Minibinder design against a plastocyanin-like domain

The target was a plastocyanin-like domain-containing protein from the Terrabacteria group.

Target sequence: MAITLTGGMAEYDWGIDGRRFDMNQPLDGAHEIREGERVRFTITNDTEMWHPFHLHGHTYQHEGGGPRKDTSIILPKQALTVDFDADNPGLWVAHCHNIYHAETGMTTVIGYRA

Starting binder: QRFRGWSREKARRMIRAMLRREREIHEALRRANVRSPDEVERVMGEMGIRIVGVYPAEEAPDNAVTVSYYDPEFNTTHSFVFELPQ

Predicted structure:
Amino acid sequence: MAITLTGGMAEYDWGIDGRRFDMNQPLDGAHEIREGERVRFTITNDTEMWHPFHLHGHTYQHEGGGPRKDTSIILPKQALTVDFDADNPGLWVAHCHNIYHAETGMTTVIGYRA
Amino acid sequence: QRFRGWSREKARRMIRAMLRREREIHEALRRANVRSPDEVERVMGEMGIRIVGVYPAEEAPDNAVTVSYYDPEFNTTHSFVFELPQ
């Protein structure tokens, strides 16, 4: 499952996959997962600044091993591959943990499909 | 229903609550002009927030910490990165 962090300081158009999160349509563009799956995210930072990526409700492991985390810094133009277990049914979010970027639109919903 | 039990309105309320909490913490830390991990813990403790830990954000290019706390609304640990003043 691919997630691309997008936007920049000039336009201040922080988003995911070239789309700013829209609170009026919060389920549009939601990422669907299924309970019991091991989910892989590939998060690409296609921006010129670092972003602390945060996933709610789960802890993931970086590709290659190491401890489980829920927040990882992704440097400009770098990518991160993580795996987590879909073991916490509900509706969750993932976002850049810079509150100004998240509120501007660098937020996505992660939902368990019915 | 694509996401059983979740309306557009319920999803909006959940997301707003989540972002509002983070903004409140950020504003409190900024108001207190926190300059160290110990001061972050003090301010968040005064807000009644259960801290899991405050750690260096070693990957960050700036002077930053990773702050982990328990979020009782979602019954999970929540982490964020906060930039300390130089």

All structures and binding effects here are computed predictions that only experiments could confirm.

Met18Gln with His78Ser came out level with the starting design in the prediction and was not kept. Both original residues had rested against target His56. Gln18 still did, and added hydrogen bonds to the target backbone at Leu91 and Val93, while the shorter Ser78 exchanged His56 for a hydrogen bond to target Asp70. Gains and losses may have cancelled.

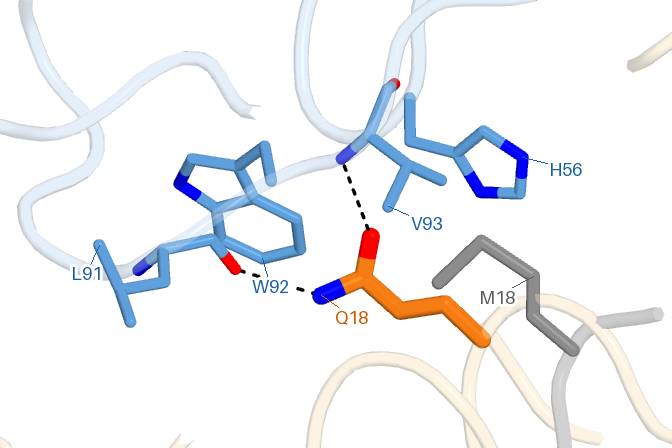
Met18Gln is shown with the old side chain gray, the new one orange, and target His56, Leu91, Trp92 and Val93 blue. The close-ups each come from a single predicted structure, whose polar contacts are dashed; the text goes by what most predictions agree on, which may be fewer bonds.

Ile15Val with Glu59Ala also tied with the start. The smaller valine still reached the target's hydrophobic Phe21, Met23 and Val93, whereas Ala59 gave up most of the glutamate's contact with target Ile73.

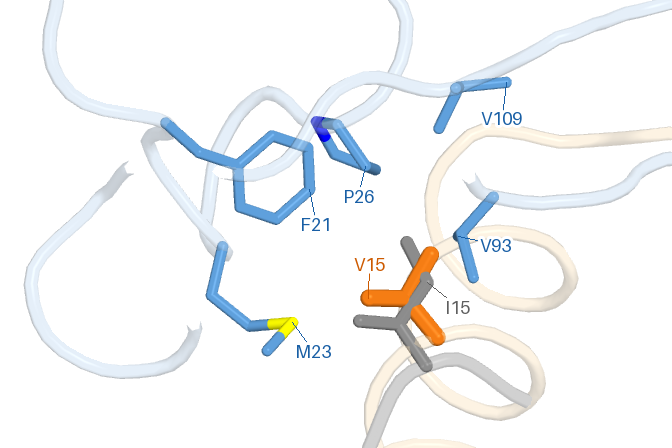
Ile15Val is shown with target Phe21, Met23, Pro26, Val93 and Val109.

Arg30Gly and Glu59Arg together left the prediction about unchanged. Binder position 30, in the first helix, had no lasting target contact before or after. Loop position 59 went from leaning on target Ile73 to hydrogen bonding with its backbone, and binder Glu58 gained a salt bridge to target Lys69, without net benefit.

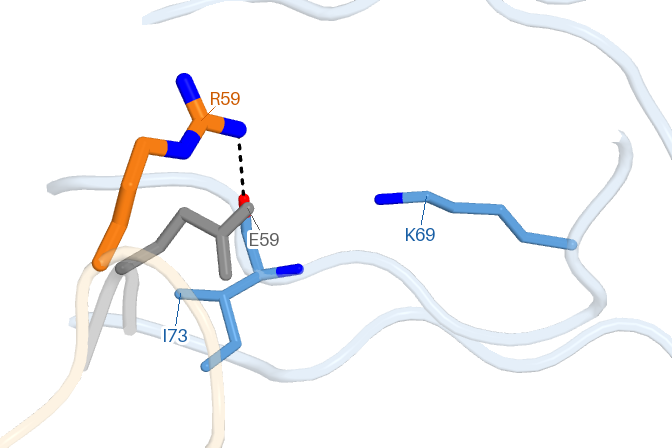
Glu59Arg appears beside target Lys69 and Ile73.

Arg2Tyr with Ile15Ser came out far behind the start. Arg2 had tied the binder's N-terminal loop to the target through a salt bridge with Glu32 and hydrogen bonds to the backbone, while Ile15 had covered the hydrophobic patch around target Phe21. The variant could not be placed reliably, so its contacts are unknown. Losing the charge, the nonpolar cover or both could explain the drop.

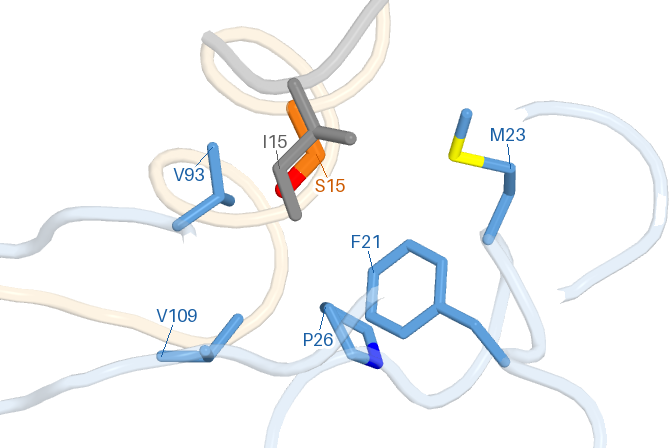
Ile15Ser is shown with target Phe21, Met23, Pro26, Val93 and Val109.

The variant carrying Arg23Trp and His78Asn finished even with the start. Trp23 replaced a salt bridge to target Glu103 with packing against target Ile99 and Tyr100. Asn78 left target His56 and formed a hydrogen bond to target His54, so each position traded one interaction for another.

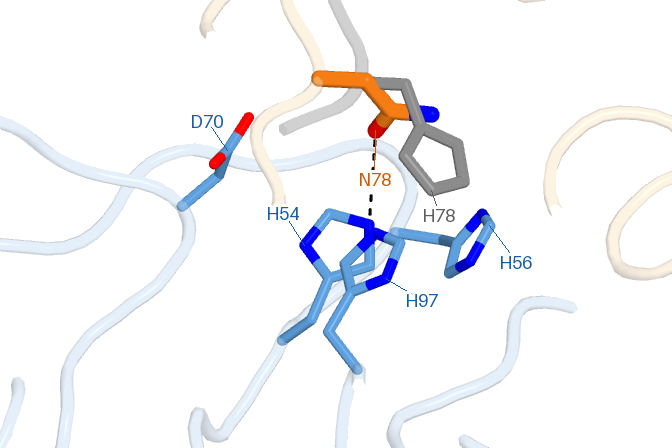
His78Asn appears with target His54, His56, Asp70 and His97.

Arg30Leu with Asp62Ile made no appreciable difference. Leu30 only grazed target Tyr100, and loop residue Ile62 settled against target Trp50, which the aspartate had merely brushed. The added nonpolar contact brought no predicted advantage.

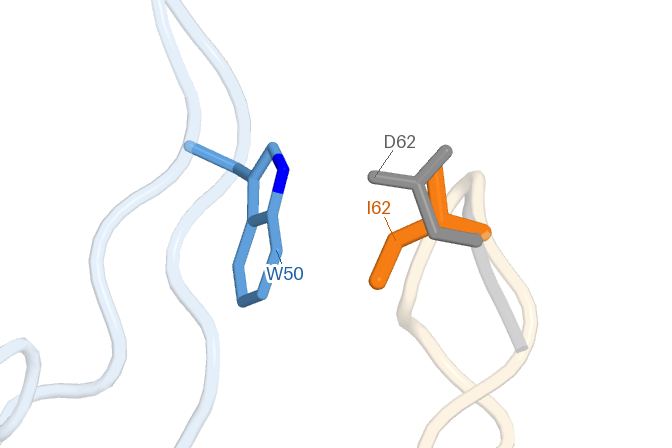
Asp62Ile is shown next to target Trp50.

Gln1Arg with Arg30Asn likewise came out level, leaving the start as the best design so far. Either residue at position 1 only skimmed target Ala114, and Asn30 hardly reached target Tyr100, suggesting that both positions were peripheral.

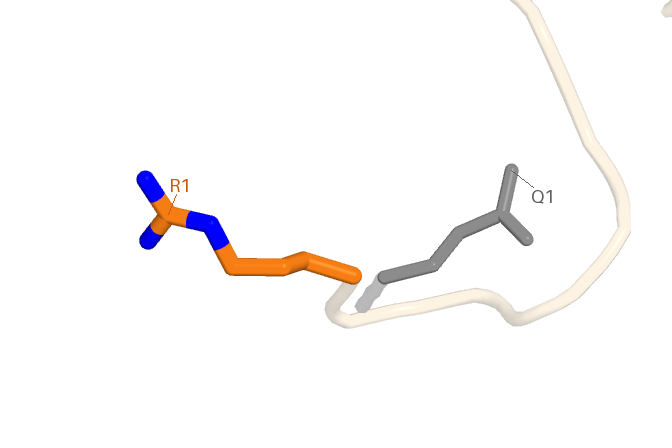
Gln1Arg is shown with no target residue near enough to draw.

Arg2Leu with Glu22Met fell behind in the prediction. Leucine lost the arginine's salt bridge to target Glu32 and its hydrogen bonds to the target backbone. In the helix, Met22 extended the glutamate's contact with target His97 to His95 and Ile99. The loosened N-terminal loop is a plausible cause, though removing the carboxylate at 22 may also have mattered.

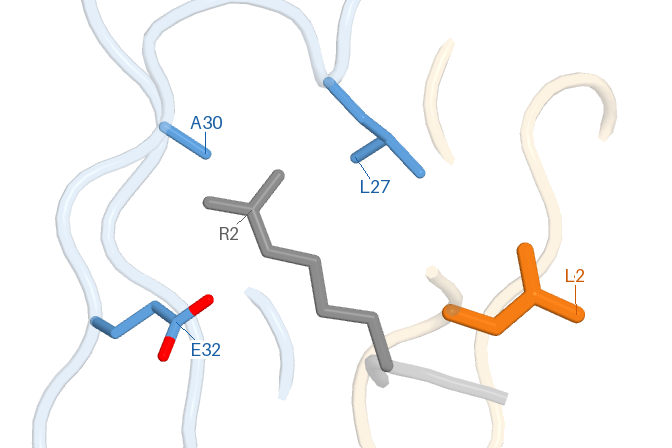
Arg2Leu appears with target Leu27, Ala30 and Glu32.

Ile15Val with His78Glu came out ahead and became the best design so far. Val15 stayed against target Phe21 and Met23. In the third strand, Glu78 kept the histidine's contact with target His56 and added a hydrogen bond to target His54, despite lying near the like-charged target Asp70. A carboxylate is a good acceptor for histidine, and Val15 had appeared in an earlier tie, so Glu78 is the likelier contributor, although it was not tested alone.

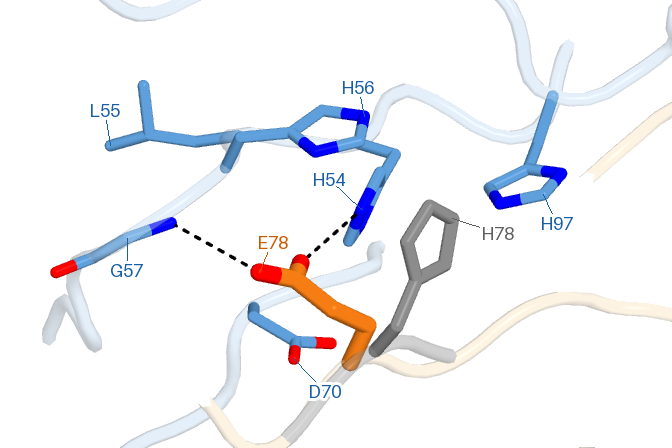
His78Glu is shown among target His54, His56, Gly57, Asp70 and His97.

Adding Arg4Val and Glu22Gln put the design behind this new best. Val4 retained contact with target Ala114 and gained a backbone hydrogen bond to target Tyr112. Glu22 had by now been hydrogen bonding to target His56, His95 and His97, but Gln22 only lay against target Ile99, and binder Glu78 lost its packing against target His54. This suggests that the histidine cluster preferred an acid to an amide.

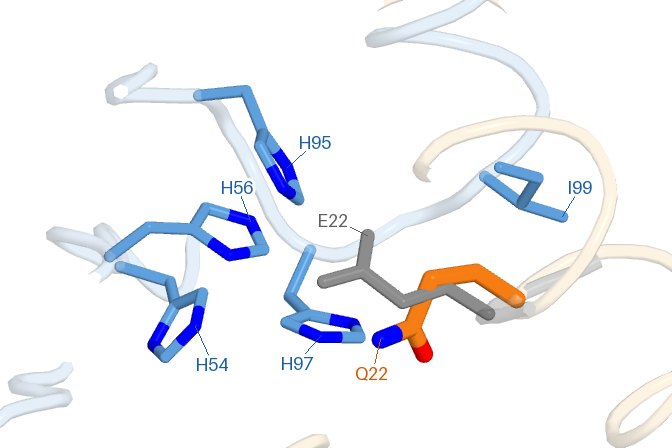
Glu22Gln appears with target His54, His56, His95, His97 and Ile99.

Met18Gln with Phe80Ile moved ahead in the prediction, and both were carried forward. Where methionine had simply touched target His56 and Val93, the glutamine amide hydrogen bonded to the target backbone at Leu91 and Val93 and lay against Trp92. Ile80 preserved the phenylalanine's contact with target His97. Gln18 had made the same bonds in its earlier tie, so the gain may have depended on Ile80 or on having glutamate rather than serine at 78.

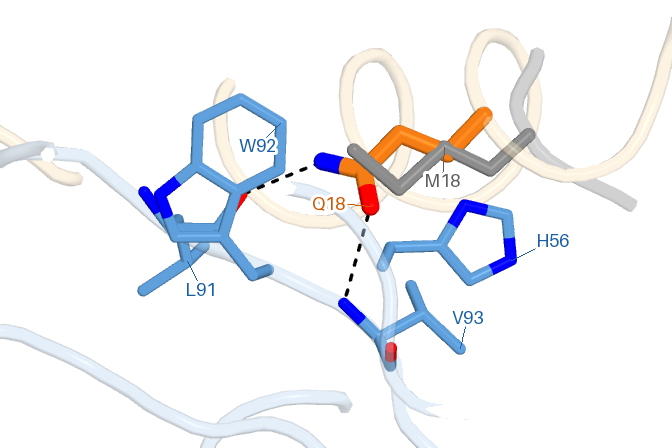
Met18Gln is shown beside target His56, Leu91, Trp92 and Val93.

Phe3Arg with Leu19Lys trailed the best design so far. The phenyl ring had nestled among target Leu27, Ala30, Glu32, Gly111 and Tyr112, whereas arginine scarcely reached target Ala114, and neighboring binder Arg2 lost its salt bridge. Lys19 exchanged contact with target His95 for a hydrogen bond to target Thr107. A charged chain was probably a poor replacement for the ring.

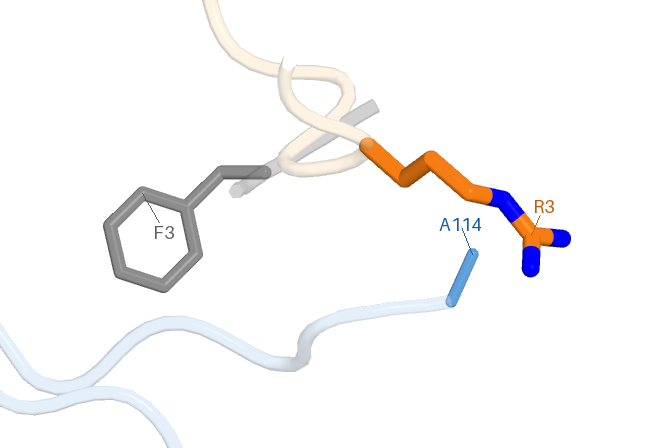
Phe3Arg is shown near target Ala114, with the old binder overlaid on the new pose.

With Arg23His and Thr66Ile, the design came out ahead, and this variant became the best so far. His23 remained against target Ile99 but gave up the salt bridge to target Glu103. In the second strand, Ile66 reached target Thr71, where threonine had made no consistent contact. The added packing may have helped, and, as with Trp23, the salt bridge appeared dispensable.

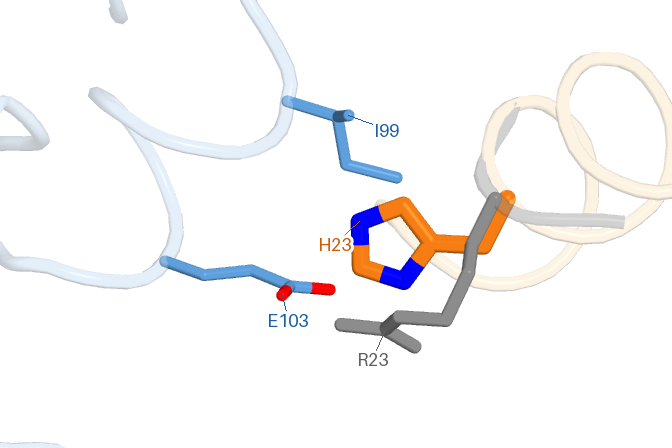
Arg23His appears with target Ile99 and Glu103.

Phe3Val with Glu83Phe landed far behind. Valine kept only target Glu32 and Gly111 from the ring's broad footprint, and binder Arg2 again lost its salt bridge and its backbone bond to target Ala114. Phe83 stayed on target Trp50 and also reached target Asn98. The repeated disruption suggests that Phe3 held the loop in place, though Phe83 may share the blame.

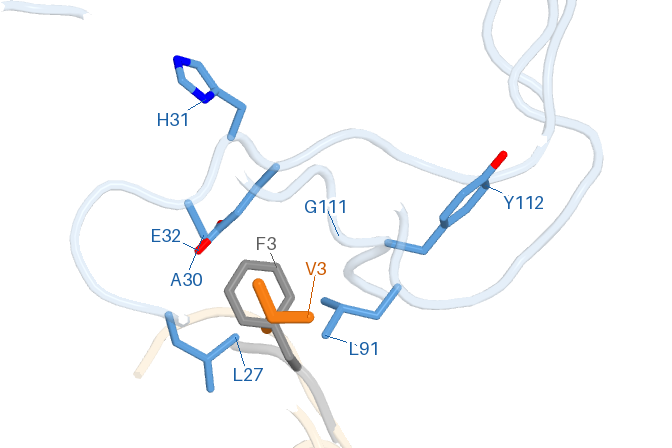
Phe3Val is shown among target Leu27, Ala30, Glu32, Leu91, Gly111 and Tyr112.

Gln18Ala with Glu78Leu also came out far behind in the prediction. Alanine could not make the glutamine's bonds to the target backbone. Leucine still touched target His56 but lost the glutamate's hydrogen bonds to target His54, His56 and the Gly57 backbone. Stripping polar groups from both sites probably caused the loss, in unknown proportions.

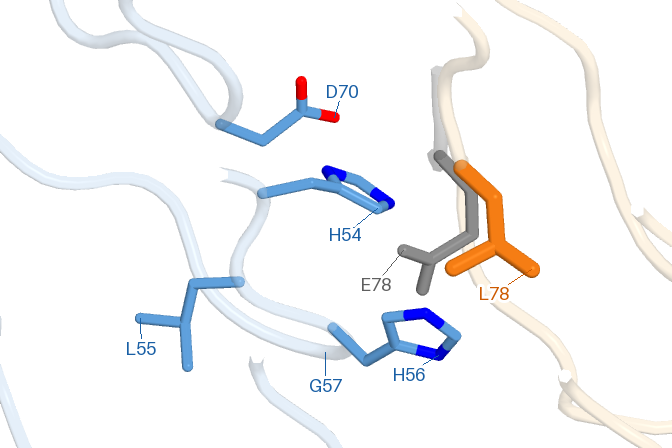
Glu78Leu appears with target His54, Leu55, His56, Gly57 and Asp70.

Ala60Val with Ile66Leu finished behind the best design so far. Val60 added target Ile73 to the alanine's contact with target Trp50, and Leu66 still met target Thr71. However, binder Glu59 and Pro61 lost contact with target Ile73 and Leu75, respectively, so the bulkier valine may have displaced its loop.

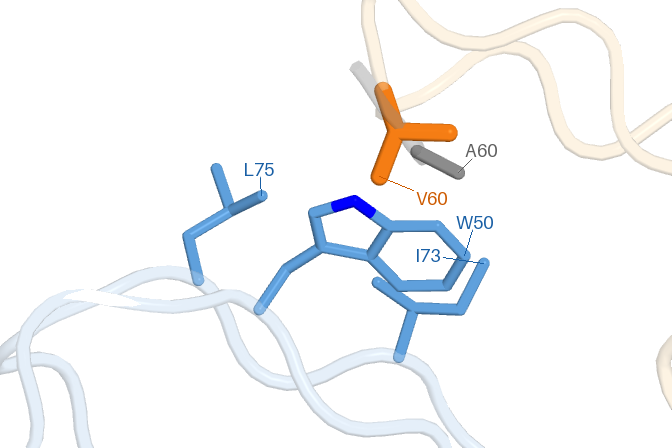
Ala60Val is shown with target Trp50, Ile73 and Leu75.

The prediction placed Ala64Val with Glu78His behind as well. Val64 pressed more closely on target Trp50 than alanine had, but binder Asp62 lost its hydrogen bond and packing there. His78 kept contact with target His56 without any of the glutamate's hydrogen bonds. Either crowding at the tryptophan or the missing carboxylate could account for the result.

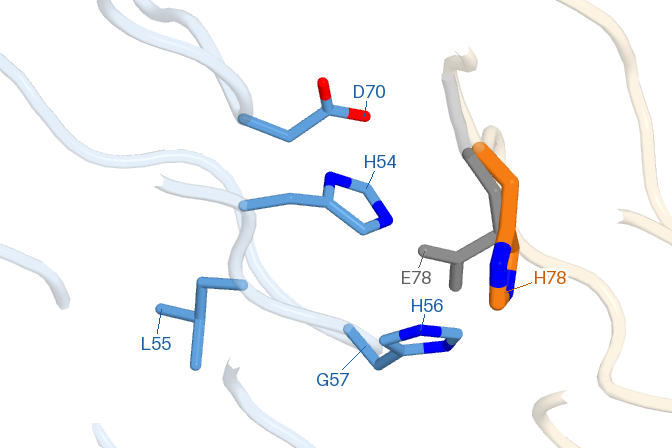
Glu78His appears beside target His54, Leu55, His56, Gly57 and Asp70.

The best design overall carried Ile15Val, Met18Gln, Arg23His, Thr66Ile, His78Glu and Phe80Ile. It came out far ahead of the start in the prediction, with a confidently modelled interface.

Final binder: QRFRGWSREKARRMVRAQLRREHEIHEALRRANVRSPDEVERVMGEMGIRIVGVYPAEEAPDNAVIVSYYDPEFNTTESIVFELPQ

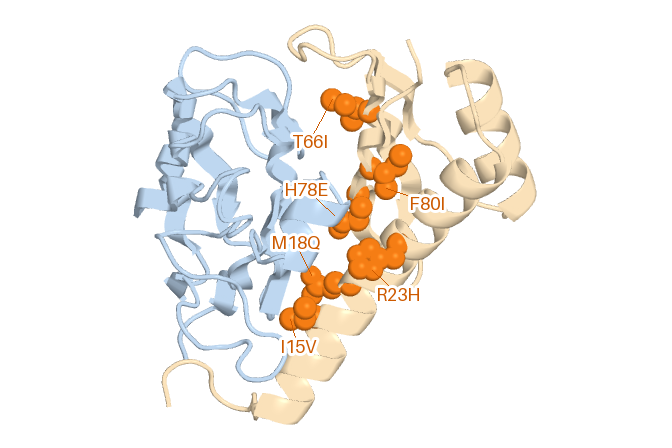
The final complex is shown with the target pale blue, the binder pale orange and the side chains that differ from the start as orange spheres.

Because substitutions came in pairs, the preferences of single positions remain inferences. The predictions favored glutamates at binder positions 22 and 78, facing the target's His54, His56, His95 and His97, and a glutamine at 18 that could bond to the target backbone at Leu91 and Val93. In the binder's N-terminal loop, they favored Arg2 paired with target Glu32 and supported by the aromatic ring of Phe3. Branched nonpolar side chains suited binder position 15 against target Phe21 and Met23, position 66 against target Thr71, and position 80 against target His97, while histidine at 23 sufficed against target Ile99.

Binder positions 1, 30 and 59 tolerated changes without predicted gain. The predictions argued against replacing Arg2 or Phe3, putting serine at 15, removing the hydrogen-bonding groups at 18, 22 and 78, or adding bulk at 60 and 64 beside target Trp50.